How can a small protein cover exposed hydrophobic side chains while also accommodating the charges scattered among them? That is the problem posed by this site on an Asp23/Gls24 family envelope stress response protein from Bacillaceae. All structures and outcomes here are model predictions, so experiments might tell a different story.

Target sequence: MKVIVKILEDGHLYMSEQIVLDLCEHVLEEMKPKLQLLPLLKDQVKTWIRKDFKNGIEISIHDNQLHILAKVSILNGECLPTLIQTFQSLVISELEEMTGFKVGSIDVKVEAVHFQS

Starting minibinder, 85 residues: NSLIKPSQIKNMNDMAIFVMQRIAEGYSPREILRILAKNGFIPEEQVEGYEEFLEEEGIEEEDEEERFRILIHYLTKAYLRRRRR

Predicted complex (target, then binder):
Amino acid sequence: MKVIVKILEDGHLYMSEQIVLDLCEHVLEEMKPKLQLLPLLKDQVKTWIRKDFKNGIEISIHDNQLHILAKVSILNGECLPTLIQTFQSLVISELEEMTGFKVGSIDVKVEAVHFQS
Amino acid sequence: NSLIKPSQIKNMNDMAIFVMQRIAEGYSPREILRILAKNGFIPEEQVEGYEEFLEEEGIEEEDEEERFRILIHYLTKAYLRRRRR
């Protein structure tokens, strides 16, 4: 269940969602080109601010814990387990400090492989 | 149910609560940023940079919910840039 539907009643939750989206984007920018969000359109990052934007990051709260799903593309030839662990570790450590919420899970779906010419 | 004071801001989520409450009370983004700068949470040049940020990102402020999300995005990106990795 997406928690965002109660934004005005639960400002804490909405605020955590925007912070979480920005943190995940920030970490993925640091990990480019090895790991990146699924590159459907060039301007998808700019539309993350808008409420109606669909992206590759899903956030939910269950039992006061954050659960995150990220859909990514990996650079051909890279070590997938290492990159995923790096992403998870960075997001968990920063997110718990930034929000005060505990992270229950970070799931990463690798849905594409990309190449750098 | 009282408004969170600047002295009570300990993390980005507290800052987001502060921002949300002030938007609900009718403060403009500039007014909110000015309070945050006065209390040392952001540098003063970040207050003046908000309008340029909106133009560079192609963002139009629409309603209170959009103003909240945009302002939090602005503050969070600046926070993350200042934290070295």

The starting binder meets the target mainly through helix 4, with further contacts around the beginning of helix 1 and from a loop. Each step tests one substitution in the incumbent, the best design so far.

Step 1. What does R69E do in helix 4?

Prediction: The modelled interface deteriorates sharply. Binder Arg69 hydrogen-bonds to the backbone of target Ile49 and lies against Ile49 and Lys51. Glutamate is shorter and cannot donate that bond, which may be why the variant has no reliable placement on the target.

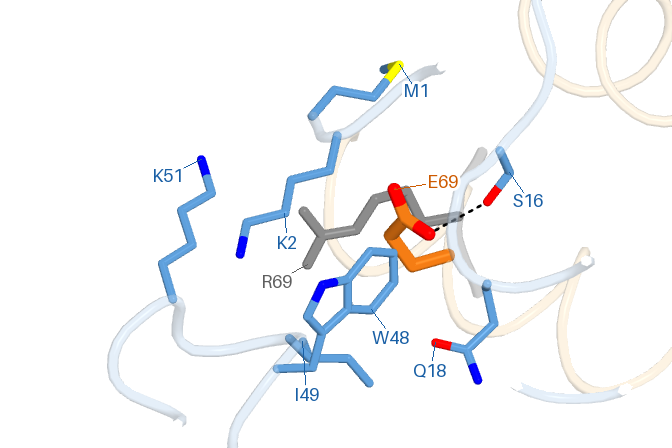
R69E near target Trp48, Ile49 and Lys51, with the old side chain gray, the new one orange and target residues blue. The close-ups each come from a single predicted structure, whose polar contacts are dashed; the description keeps to bonds found in a majority of the models.

Step 2. How does R83Y, near the end of helix 4, fare?

Prediction: It is expected to weaken binding greatly. Binder Arg83 forms salt bridges with target Glu94 and Glu97. Tyrosine has no positive charge to offer this acidic pair, a likely reason that the docking becomes uncertain.

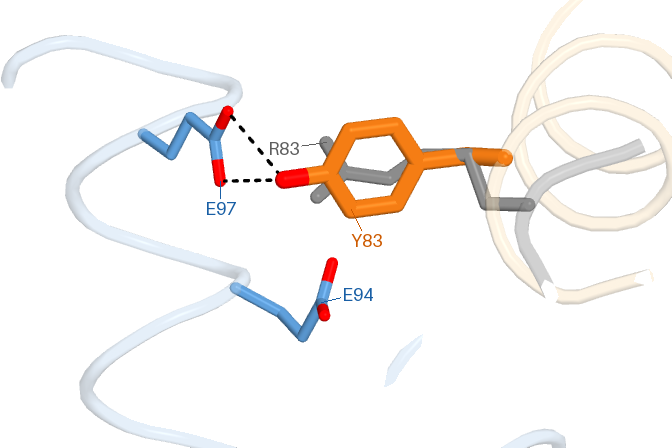
R83Y beside target Glu94 and Glu97.

Step 3. What follows from H73I in the middle of helix 4?

Prediction: The variant badly underperforms in silico. Binder His73 rests against target Gln18 and Asp22, hydrogen-bonding to the latter. Isoleucine's side chain cannot do so and probably suits this polar patch poorly; no convincing complex emerges.

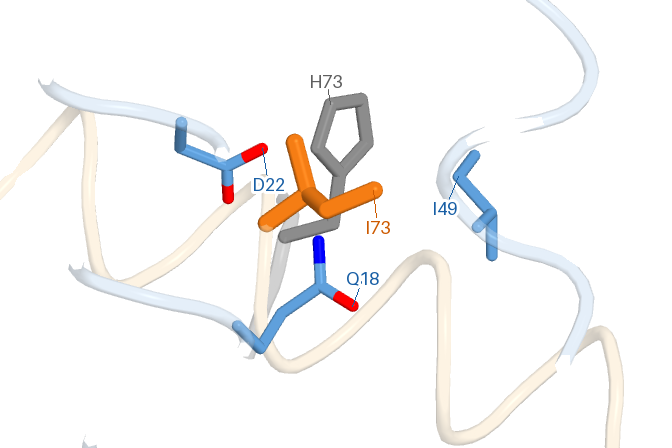
H73I, overlaid on the earlier design's pose, with target Gln18, Asp22 and Ile49.

Step 4. What is the effect of M12L at the start of helix 1?

Prediction: By the model, the design is much less likely to bind. Binder Met12 contacts target Met98, and their backbones share a hydrogen bond. With leucine, the binding geometry is unresolved. Both side chains are hydrophobic, so leucine's branched aliphatic shape may be the difficulty.

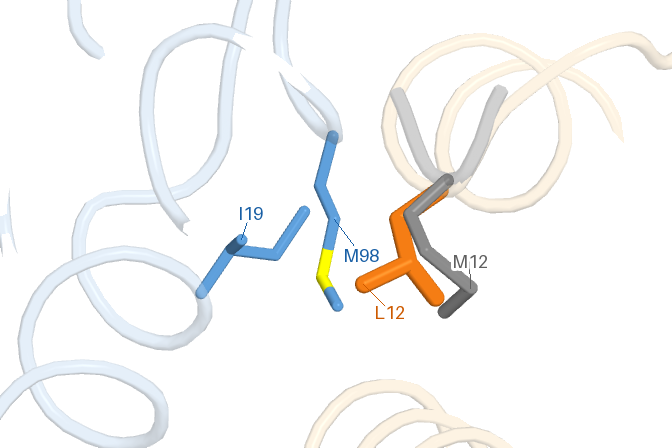
M12L beside target Ile19 and Met98.

Step 5. How does R83L compare with the incumbent?

Prediction: It is computed to be strongly deleterious, with no dependable docking. Leucine, like tyrosine, cannot reproduce the salt bridges to target Glu94 and Glu97. Two different uncharged replacements now suggest that this position needs its positive charge.

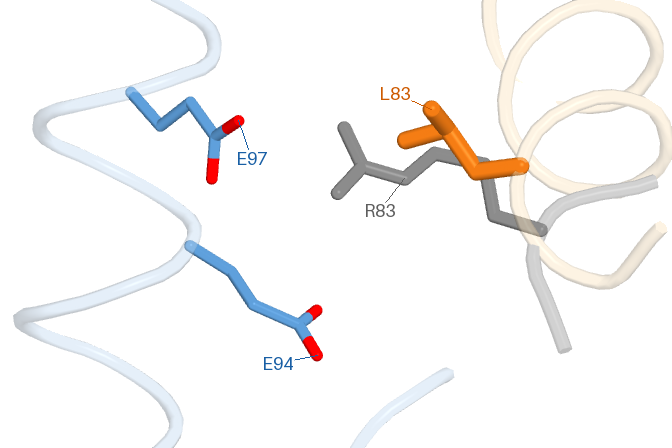
R83L beside target Glu94 and Glu97.

Step 6. What happens with K77S in helix 4?

Prediction: The modelled interface deteriorates severely. Binder Lys77 has no consistent target contact, so the contacts do not explain why the serine variant cannot be placed reliably. Losing a positive charge near target Asp22 is one possibility.

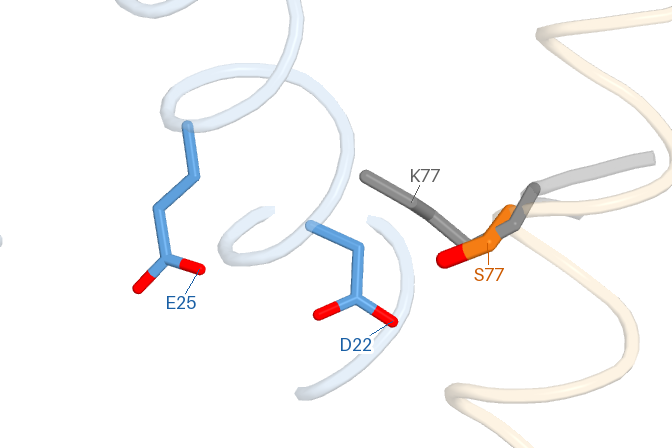
K77S near target Asp22 and Glu25.

Step 7. What does I72Y do in the same helix?

Prediction: Binding is predicted to weaken greatly. Binder Ile72 sits against target Gln18 and Ile19, whereas the tyrosine variant finds no well-defined position. Its larger ring may not fit between the helices.

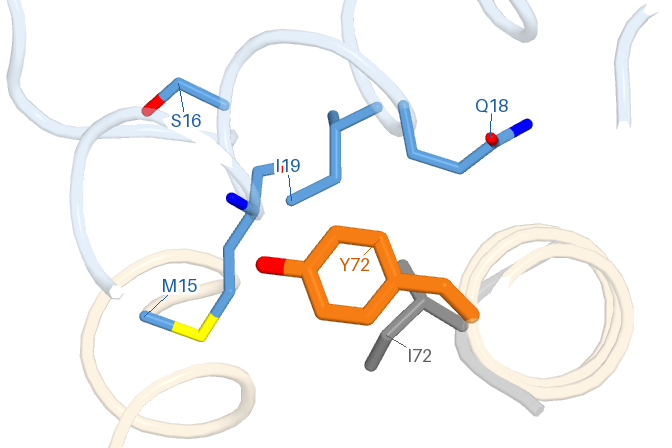
I72Y, overlaid on the earlier design's pose, with target Met15, Ser16, Gln18 and Ile19.

Step 8. How does K77L fare?

Prediction: It underperforms in silico by a wide margin, again leaving the docking uncertain. Neither a small polar residue nor a hydrophobic one replaces binder Lys77, which fits a role for its charge despite the lack of a persistent contact.

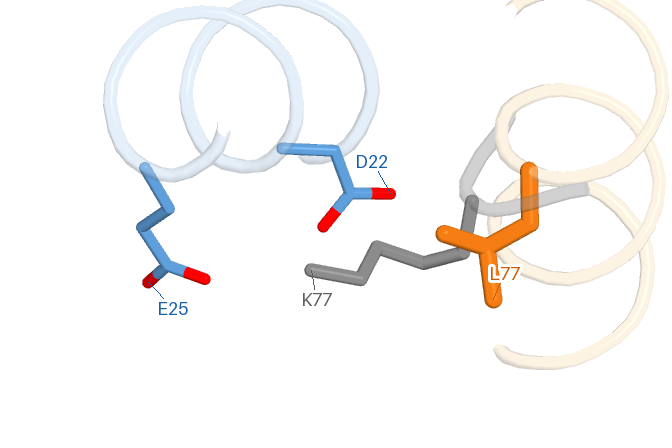
K77L near target Asp22 and Glu25.

Step 9. What comes of E66L, early in helix 4?

Prediction: The model finds it strongly deleterious and gives no trustworthy complex. Binder Glu66 only grazes target Ile49, Arg50 and Lys51. Leucine may forfeit a longer-range attraction to the two basic residues, though such faint contacts cannot settle the cause.

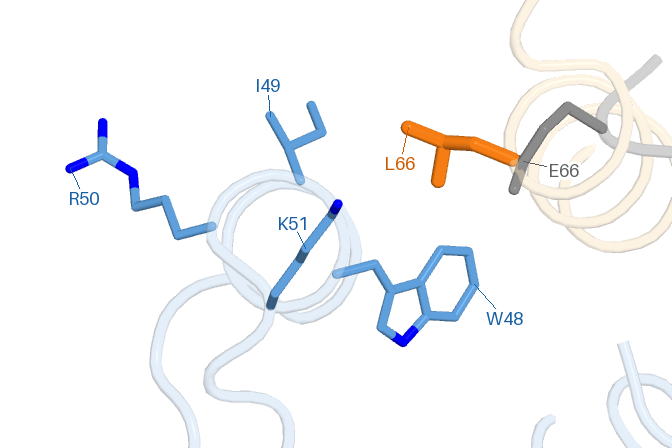
E66L near target Trp48, Ile49, Arg50 and Lys51.

Step 10. What is the effect of E25Q in the binder's helix 1?

Prediction: The variant outperforms the starting design in silico and becomes the incumbent. Neither glutamate nor glutamine here touches the target consistently, so the contacts offer no explanation. Removing a negative charge might act through the binder's fold or overall electrostatics.

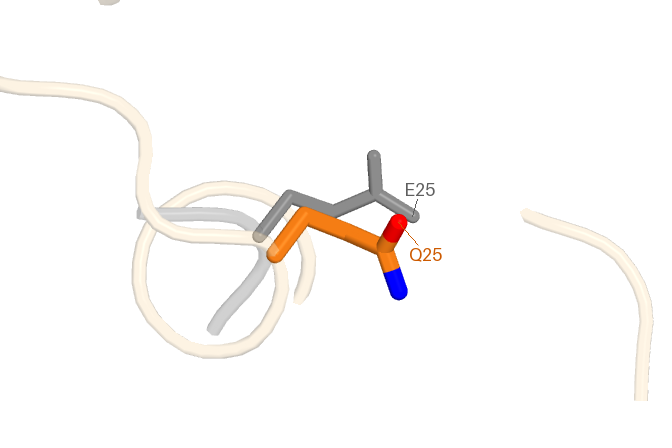
E25Q, with no target residue close enough to be drawn.

Step 11. How does R69E behave with E25Q in place?

Prediction: Once more, the design is far less likely to bind, by the model. Binder Arg69 now contacts target Gln18 and Ile49 and hydrogen-bonds to the backbones of Trp48 and Ile49. Glutamate again leaves the pose unresolved, supporting the need for a long hydrogen-bond donor.

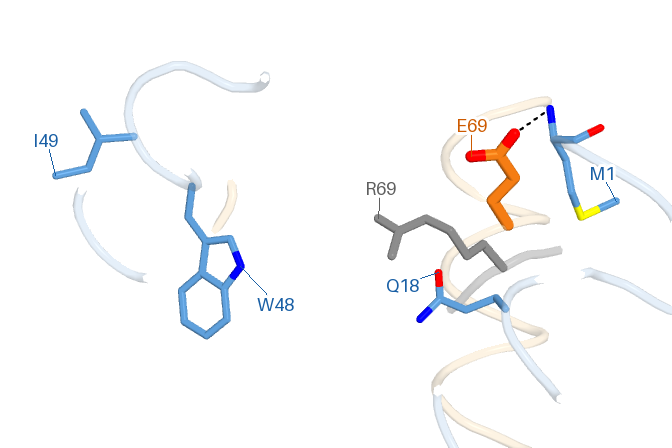
R69E near target Met1, Gln18, Trp48 and Ile49.

Step 12. What does E57L do in helix 3?

Prediction: The modelled interface deteriorates markedly. Binder Glu57 lies against target Lys46 and Trp48, forming a salt bridge with the lysine. Leucine cannot keep that charge pair, which may explain why no clear binding mode remains.

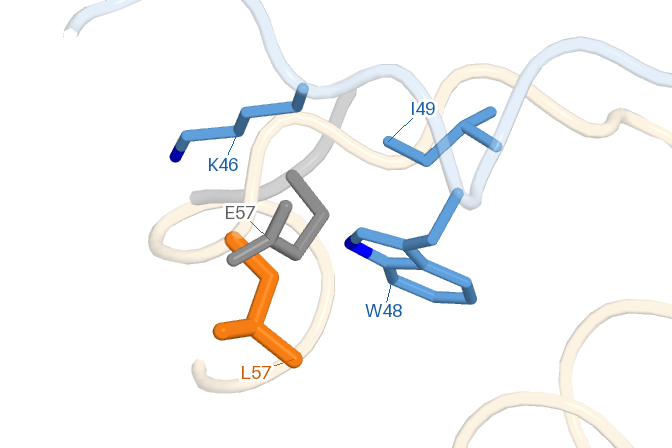
E57L, overlaid on the earlier design's pose, with target Lys46, Trp48 and Ile49.

Step 13. What follows from A16L in helix 1?

Prediction: It is expected to weaken binding substantially. Binder Ala16 just brushes target Ser16 and Ile19, while leucine reaches Tyr14 and Met15. Binder Asn13, Phe53 and Thr76 gain contacts with target Leu13, Ile49 and Ile19, respectively.

However, binder Asn11 parts from target Met98, and binder Asn13 loses both its backbone hydrogen bond with Met98 and its contact with Thr99. The extra bulk seems to shift helix 1 away from interactions worth more than the new ones.

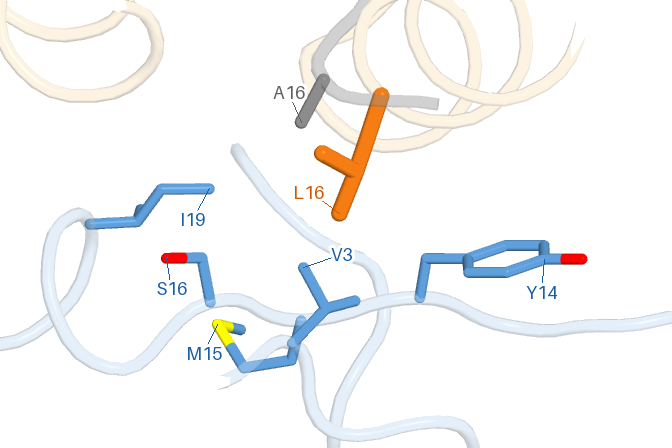
A16L among target Val3, Tyr14, Met15, Ser16 and Ile19.

Step 14. How does F68M in helix 4 compare?

Prediction: The modelled interface improves, and F68M joins E25Q in the incumbent. Binder Phe68 lightly touches target Ser16, and methionine makes similarly faint contact with target Met1. A flexible chain may suit this edge better than a rigid ring, but the contacts reveal little.

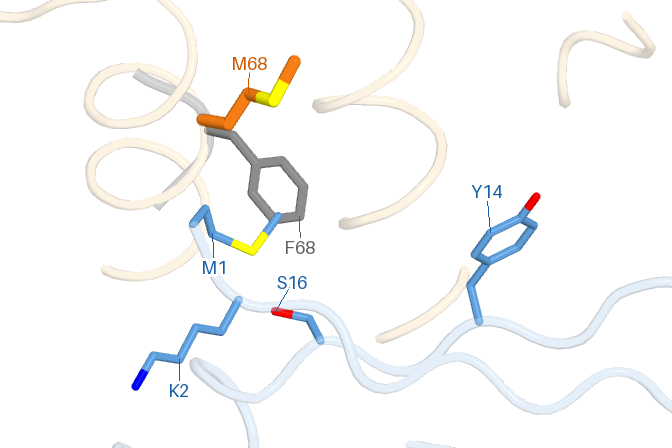
F68M near target Met1, Lys2, Tyr14 and Ser16.

Step 15. What happens with I70L, also in helix 4?

Prediction: It is computed to be about neutral, so the incumbent stays. Binder Ile70 contacts target Trp48, whereas leucine contacts Ile49. Binder Lys77 gains contact with target Asp22 as binder Phe53 leaves Trp48, apparently an even trade.

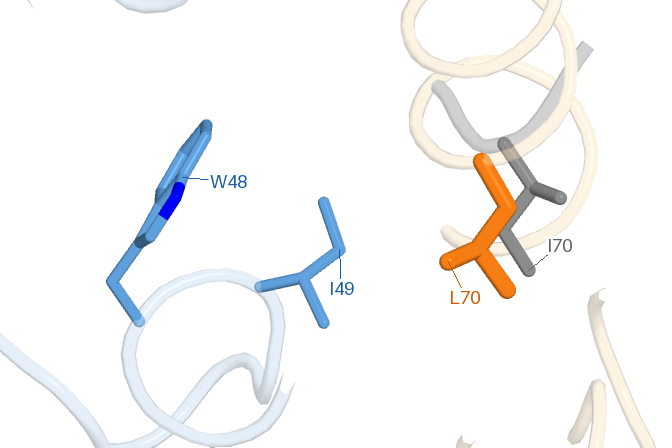
I70L beside target Trp48 and Ile49.

Step 16. What comes of M12F in helix 1?

Prediction: It is expected to strengthen binding and is carried forward. Phenylalanine keeps methionine's contacts with target Ile19 and Met98, including the backbone hydrogen bond to Met98, and binder Lys77 gains contact with target Asp22. The ring may cover this hydrophobic patch more fully. Leucine's failure, albeit in an earlier incumbent, suggests that shape and reach matter here.

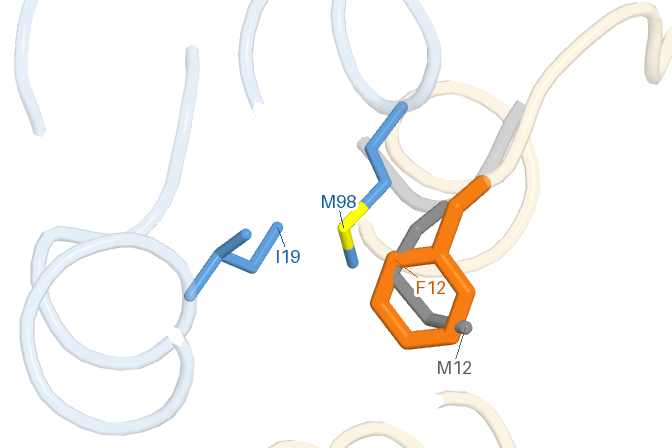
M12F beside target Ile19 and Met98.

Step 17. What does E65D do early in helix 4?

Prediction: The variant roughly matches the incumbent in silico and is not adopted. Both acids touch target Met1 and hydrogen-bond to its backbone, so either length seems adequate. Binder Phe53 and His73 lose contact with target Trp48, and binder Asp63 loses its salt bridge to target Lys51, without evident cost.

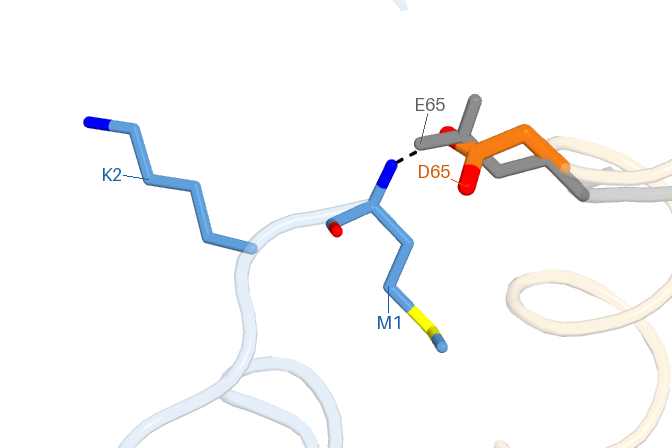
E65D beside target Met1 and Lys2.

The best design overall carries M12F/E25Q/F68M. It far outperforms the starting design in silico, and its interface is predicted with confidence.

Final sequence: NSLIKPSQIKNFNDMAIFVMQRIAQGYSPREILRILAKNGFIPEEQVEGYEEFLEEEGIEEEDEEERMRILIHYLTKAYLRRRRR

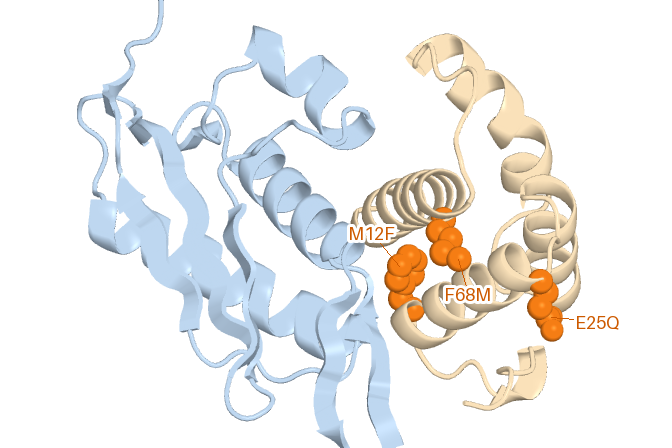
The final complex, with the target pale blue, the binder pale orange and the M12F/E25Q/F68M side chains as orange spheres.

The predictions favor a binder whose helix 4 matches the target's polar groups: Arg69 donating hydrogen bonds to the backbone of target Trp48 and Ile49, His73 and Lys77 facing target Asp22, and Arg83 pairing with target Glu94 and Glu97. Between these, binder Ile72, Tyr79 and Leu80 supply hydrophobic packing, the last two against target Met98. Helix 1 holds that same methionine through the backbones of Phe12 and Asn13, with phenylalanine the best side chain tried at position 12. Away from the main contacts, the model prefers binder Gln25 and Met68, and it tolerates conservative substitutions at 65 and 70.

The predictions argue against leucine at binder position 12, extra bulk at 16 or 72, and replacing Glu57, Glu66, His73, Lys77 or Arg83 with hydrophobic residues. They favor packing that preserves the surrounding charge pairs and backbone hydrogen bonds.